The binder covers a surface of its target, a bacterial PTS EIIA type-2 domain-containing protein, where a helix bearing leucines and alanines runs beside a group of loops, with basic residues at the margins. The starting design is an 80-residue minibinder that meets this surface with its first two helices and the loop between them.

Target sequence: MRLSNIIKEKAILLEMQSKKKDEALSEMVNYLKKQKLVNHEKEIIEKLLQRESLGSTALGDGIAIPHCKTKGIKNPVLLVGIARNGVEFEAPDGQPVKVFFLLITSPEDPSLNLQILALIAQLVKKSPGLKSRLLGAGDAQEVLEIIREQEEKA

Starting design: SEAERMLDELARVLRDLARSGNNNRIMMKSIGYIIYDEMRDAEEGISLREAARLFERIKRESPDAEEFLDNLIRYIRSLM

Folding the sequences together gives this model.
Amino acid sequence: MRLSNIIKEKAILLEMQSKKKDEALSEMVNYLKKQKLVNHEKEIIEKLLQRESLGSTALGDGIAIPHCKTKGIKNPVLLVGIARNGVEFEAPDGQPVKVFFLLITSPEDPSLNLQILALIAQLVKKSPGLKSRLLGAGDAQEVLEIIREQEEKA
Amino acid sequence: SEAERMLDELARVLRDLARSGNNNRIMMKSIGYIIYDEMRDAEEGISLREAARLFERIKRESPDAEEFLDNLIRYIRSLM
């Protein structure tokens, strides 16, 4: 299983405008709705906020992996969001988040959910220059290519 | 039991994760919390004591994951 096969080109949001957590989650989910990748955007935003209230999904070093489960999802939806201005996301190292991996999954397949989250974490750990490369990407295809290249090196 | 199977899967995922790349302490702790919370949300019967015991056992079996599992075990114990 590879992240580059899960991430659809239209699920890449190159220039996020939000500066705070709630705005950023809404922006990403509304984008997915506009791309017809999700329905029930208000429920999804609420579930993402509920998960964040248990503890930030920021990993440090400008990267976060917000996630939730909703019954209306049959296949995982994974968004890559680029926020060059940075988003205040309550990160454990105090840094703003500039790269988001937003994951929406079905509650009916918890093993798959764990596997995808682990793949994201592995990608981030193995790719110390990943954030900088993604921030420099000029289009969605370049974002996908960067991710594919880093996965192939693993 | 079902709880034991999910803990074994979590431990396998965490072991693989610890072996891959940089072991920055803040990042590994945050990753561990997210993965554990996702598993716990999926299987409500898992106790903190059972999770700690399982991770202690896996740490003894996997010296290359020792630092990562130590941080996670310390977190679990702080919740107890």

All structures and binding effects described here are computed by a structure prediction model, and none has been measured in the laboratory. Each trial changes the binder and is compared with the baseline, the best design up to that point.

The first trial is D16E+S30T+D41E. In the starting binder, Asp16 grazes the target's Gln122, Ser30 rests against its Leu59, and Asp41 forms a salt bridge with its Lys69. The predicted effect is negative, and the binder is no longer placed with confidence. All three changes are chemically mild, and their effects cannot be separated.

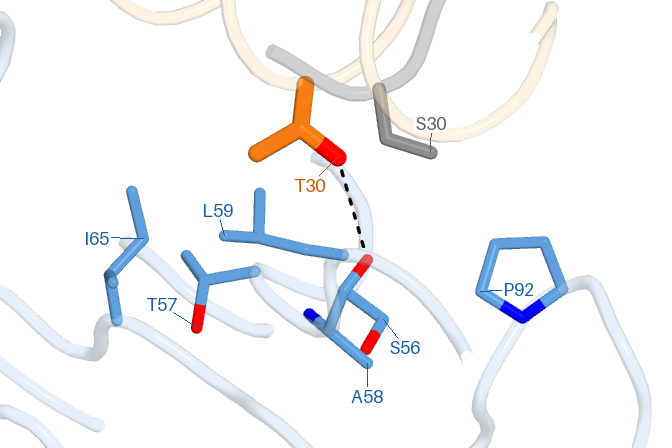
S30T is shown near target Ser56, Ala58 and Leu59, with the old side chain gray, the new one orange and target residues blue. Only one of the repeated predictions is pictured each time, with dashes for its possible hydrogen bonds; the text goes by what most predictions agree on, which may be fewer bonds.

L17K replaces a first-helix leucine that lies against target Ala121, Gln122 and Lys125, with a backbone hydrogen bond to the last. Computed binding goes down, leaving no reliable pose. A lysine probably packs less well here and brings a positive charge close to the target's own Lys125.

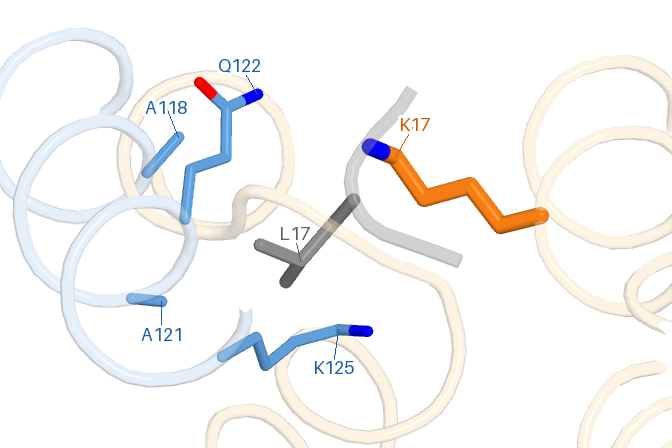
L17K is overlaid on the baseline pose beside target Ala121, Gln122 and Lys125.

In the binder's second helix, I35V removes one carbon from a side chain in contact with target Leu114 and Leu117. The predicted effect is negative, with the binder's position uncertain. Valine may be too short to reach these leucines.

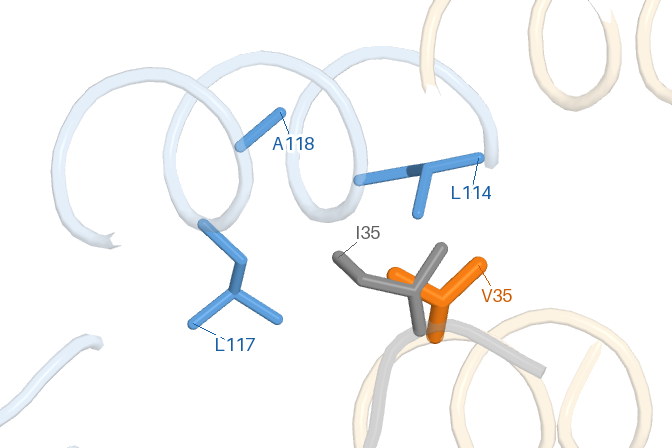
I35V is shown with target Leu114, Leu117 and Ala118.

The neighbouring Ile34 sits against target Thr57 and Ile65, and I34Q gives it a polar amide. This lowers computed binding, and no dependable complex emerges. A likely cost is burying the amide without suitable hydrogen-bond partners.

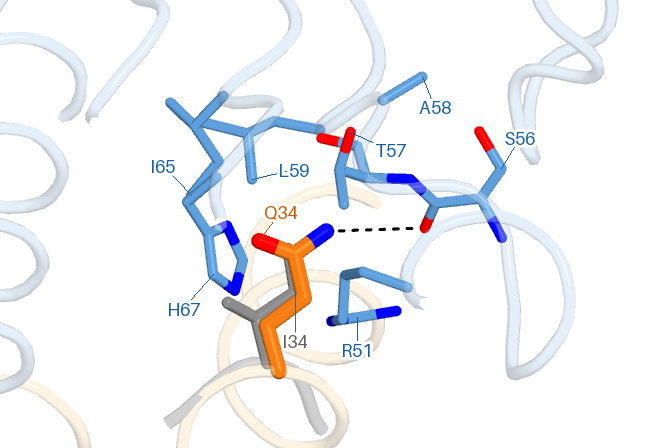
I34Q appears among target Thr57, Leu59, Ile65 and His67.

R15L+S30Q+D41Y alters binder Arg15, which has no stable target contact, together with Ser30 on target Leu59 and Asp41, the partner of target Lys69. Computed binding goes up, and all three changes enter the baseline. Gln30 hydrogen-bonds to the target backbone at Ser56 and Ala58 while lying against Leu59 and Pro92. Tyr41 trades the salt bridge for contact with target Leu54, and Leu15 stays out of the interface. Elsewhere, binder Asn23 loses its hydrogen bond to target Lys125, and binder Glu38 its contact with target Leu114. Glutamine plausibly helps by reaching backbone groups beyond the span of serine, although the gain cannot be assigned to any one change.

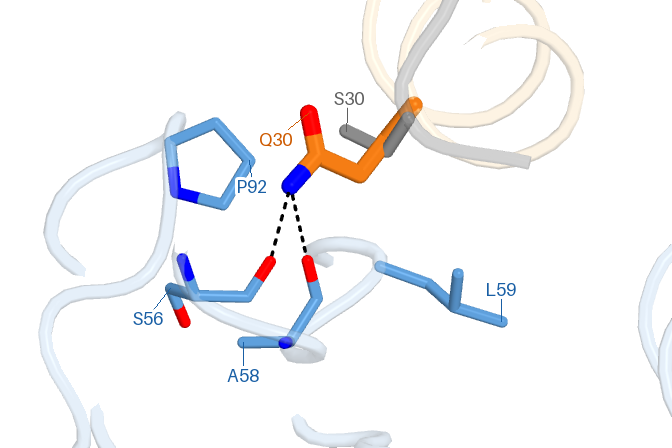
S30Q is shown beside target Ser56, Ala58, Leu59 and Pro92.

In this baseline, binder Asp16 forms a salt bridge with target Lys126, and D16I substitutes a branched hydrocarbon. The predicted effect is strongly negative. No pose is reliable, but the loss of charge pairing is a reasonable explanation.

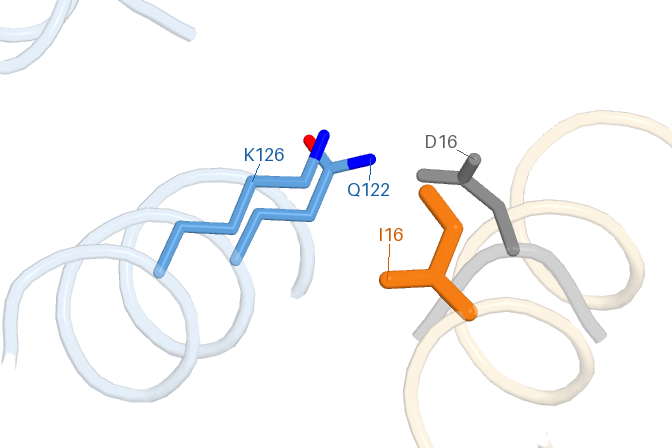
D16I is drawn with target Gln122 and Lys126.

D16G+L17F+E38R changes that aspartate, the leucine against target Ala121, Gln122 and Lys125, and binder Glu38, which pairs with the target's Lys69, hydrogen-bonds to its His67 and touches its Leu117. Computed binding drops sharply, and the new contacts cannot be established. Glycine could loosen the helix, phenylalanine could crowd the interface, and arginine could repel target Lys69; any of these may contribute.

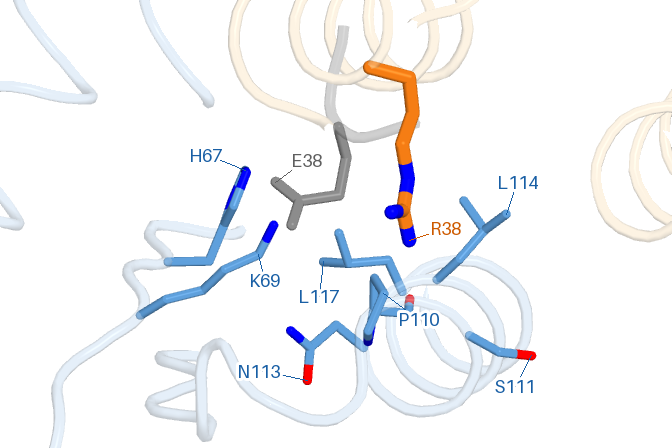
E38R is overlaid on the baseline pose near target His67, Lys69 and Leu117.

Q30L exchanges the glutamine bonded to the backbone of target Ser56 and Ala58 for a nonpolar residue of similar size. The result is a large fall in computed binding, without a trustworthy pose. Leucine's side chain cannot form hydrogen bonds, which suggests that packing alone is insufficient at this loop.

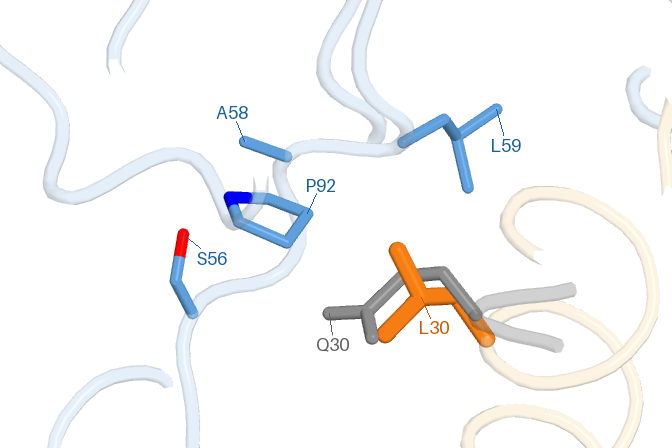
Q30L appears next to target Ser56, Ala58, Leu59 and Pro92.

Q30W puts a large aromatic group in place of the same glutamine, beside target Leu59 and Pro92. Here too the predicted effect is strongly negative and the placement uncertain. Tryptophan can donate a hydrogen bond, but its rigid rings probably cannot reproduce the amide's fit.

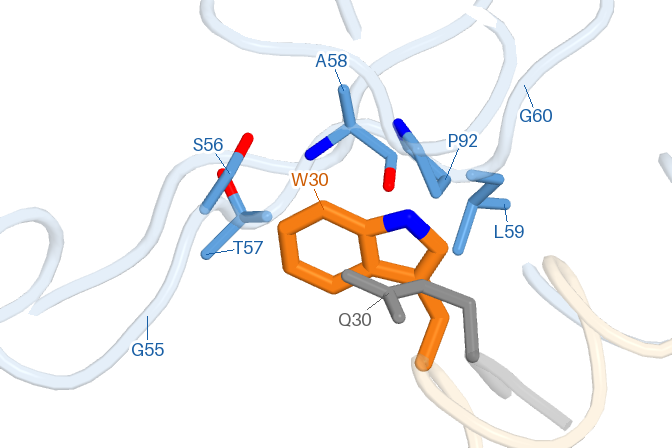
Q30W is overlaid on the baseline pose with target Gly55 to Gly60 and Pro92.

I34Q is next applied to the current baseline, where Ile34 still contacts target Thr57 and Ile65. Computed binding goes down steeply, with no settled pose. Seeing a loss in both backgrounds strengthens the inference that this site prefers a nonpolar side chain.

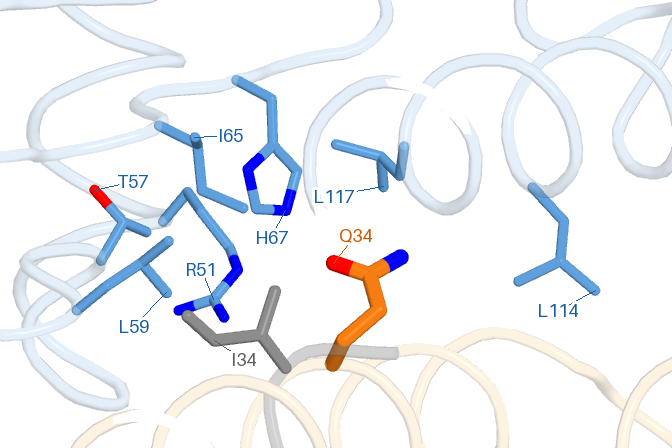
I34Q is overlaid on the baseline pose near target Thr57, Ile65 and His67.

I34A+M39I+Y41F shortens that isoleucine while changing binder Met39, which touches target Leu114, and binder Tyr41, which touches target Leu54. A large negative effect is predicted, and the binding geometry is unresolved. Alanine may leave a gap over target Thr57 and Ile65, though the branching at position 39 or the missing hydroxyl at position 41 could also matter.

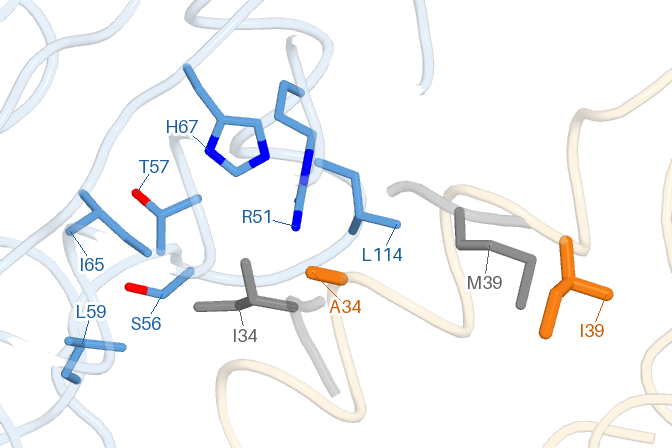
I34A and M39I are overlaid on the baseline pose with target Thr57, Ile65 and Leu114.

I34Y instead enlarges the side chain facing target Thr57 and Ile65. Computed binding falls far below the baseline, and the model cannot place the binder reliably. Tyrosine is probably too bulky, so the site appears selective for size as well as polarity.

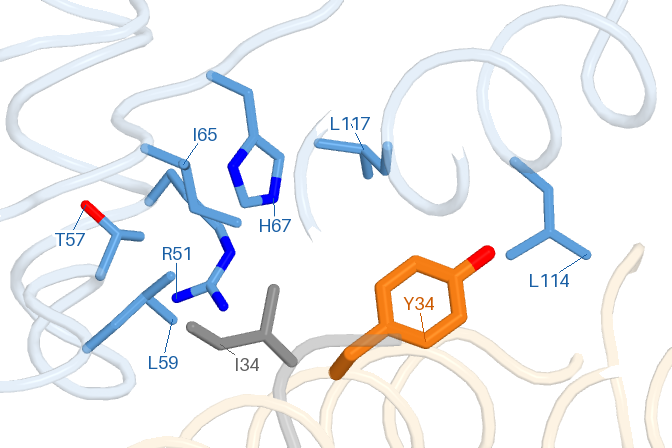
I34Y is overlaid on the baseline pose among target Thr57, Leu59, Ile65 and His67.

E38L removes the charge from the binder glutamate that engages target His67, Lys69 and Leu117. The predicted effect is strongly negative, with no clear arrangement of the two chains. Leucine might still touch target Leu117, but it can supply neither the salt bridge nor the hydrogen bond, which probably accounts for the loss.

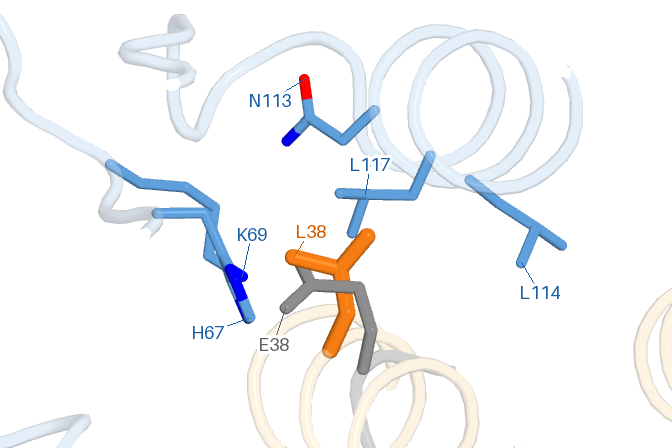
E38L is shown with target His67, Lys69, Asn113 and Leu117.

Binder Ile31 lies against target Leu59 and Ala121, and I31F introduces an aromatic ring there. Computed binding goes down by a wide margin, and the pose becomes uncertain. The space between the target's loop and helix may be too narrow for phenylalanine.

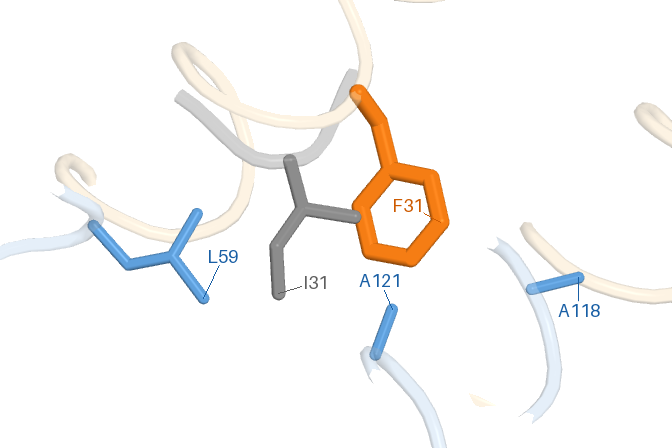
I31F is overlaid on the baseline pose beside target Leu59, Ala118 and Ala121.

E38K reverses the charge of the glutamate paired with target Lys69 and His67. The predicted effect is large and negative, and no dependable contacts can be read. Together with the leucine and arginine variants, this suggests that the basic patch on the target calls for an acidic partner.

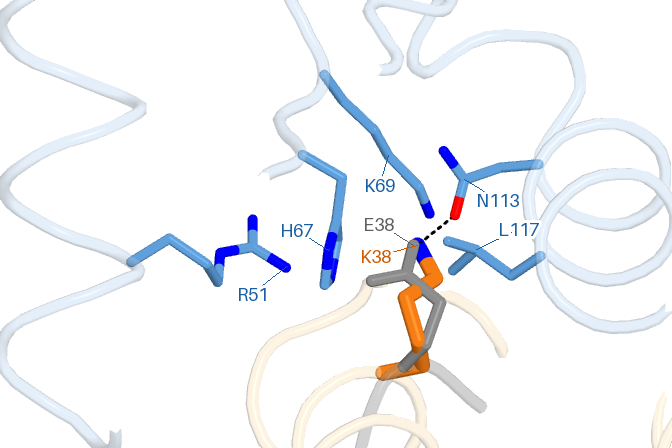
E38K is drawn near target Arg51, His67 and Lys69.

E9Q+D16S+L17N changes the binder's first helix, where Glu9 brushes target Ser111 and Gln115, Asp16 pairs with target Lys126, and Leu17 covers target Ala121, Gln122 and Lys125. Computed binding declines sharply, without a credible pose. Losing the aspartate's charge and the leucine's packing would be consistent with the earlier single changes, but this trial isolates neither.

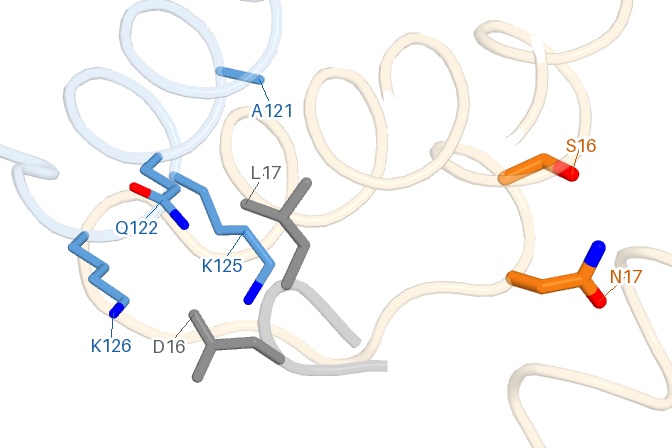
L17N and D16S are overlaid on the baseline pose with target Ala121, Gln122, Lys125 and Lys126.

I35L moves the branch point of a side chain that, in this baseline, only skims target Leu114, Ala118 and Ala121. The predicted effect is strongly positive, and the change joins the baseline. Leu35 packs against target Leu114, Leu117 and Ala118. Because leucine and isoleucine are isomers, the gain probably comes from shape: branching farther from the backbone carries bulk toward the target helix, whereas the shorter valine tried earlier keeps it close. Leucine's greater preference for helices may also help.

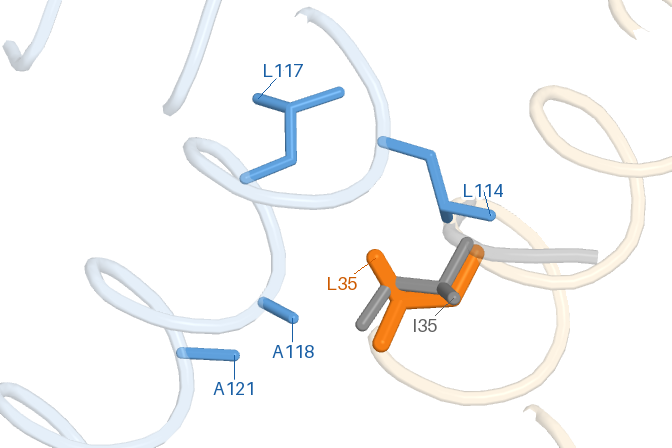
I35L is shown facing target Leu114, Leu117, Ala118 and Ala121.

A11G removes the methyl group from a first-helix alanine that makes no lasting contact with the target. Computed binding goes down markedly, and the pose shifts. Binder Asp16 loses its salt bridge to target Lys126, and binder Leu17 leaves target Ala121 and Gln122. Instead, binder Asp70 pairs with target Lys125, while binder Ile73 and Ile76 meet target Gln122 and Leu114, respectively. Gly11 has no stable target contact either, so local contacts do not explain the result; glycine may destabilize the helix.

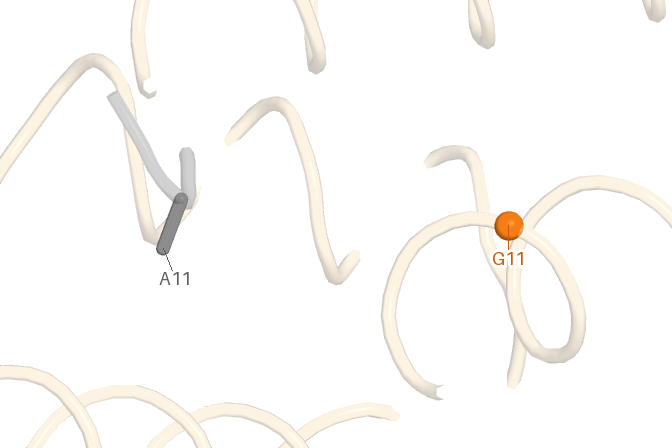
A11G is shown with the previous binder overlaid on the new pose and no target residue near enough to draw.

The best design overall is therefore R15L+S30Q+I35L+D41Y, whose predicted binding is far better than that of the starting design and whose interface is modelled with confidence.

Final design: SEAERMLDELARVLLDLARSGNNNRIMMKQIGYILYDEMRYAEEGISLREAARLFERIKRESPDAEEFLDNLIRYIRSLM

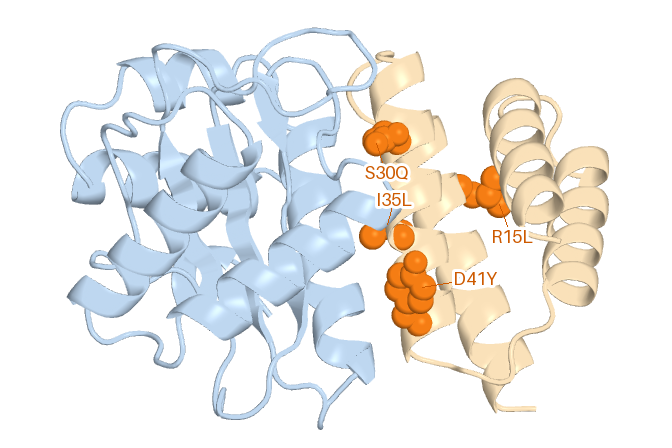
The final complex is shown with the target pale blue, the binder pale orange and the side chains that differ from the start as orange spheres.

The predictions favor a binder whose second helix presents medium-sized aliphatic side chains: Ile31 against target Leu59 and Ala121, Ile34 against target Thr57 and Ile65, and Leu35 against target Leu114, Leu117 and Ala118. Beside this core they favor an amide, Gln30, that reaches the backbone of target Ser56 and Ala58, and an acid, Glu38, facing the basic patch. In the final model, that glutamate forms its salt bridge with target Arg51 rather than Lys69 and hydrogen-bonds to target His67 and Asn113.

On the first helix, the preferred residues are an acidic Asp16 opposite target Lys126 and a nonpolar Leu17 against target Ala121, Gln122 and Lys125. Binder Ser20, Asn22, Met27 and Met28 also surround target Lys125, although no trial tests them, while Leu15 and Tyr41 are carried along without steady contacts in the final model. The predictions argue against aromatic bulk at binder positions 30, 31 and 34, leucine at 30, polar residues at 17 and 34, a shorter side chain at 35, loss of the negative charge at 16 or 38, and glycine in the first helix, even away from the interface.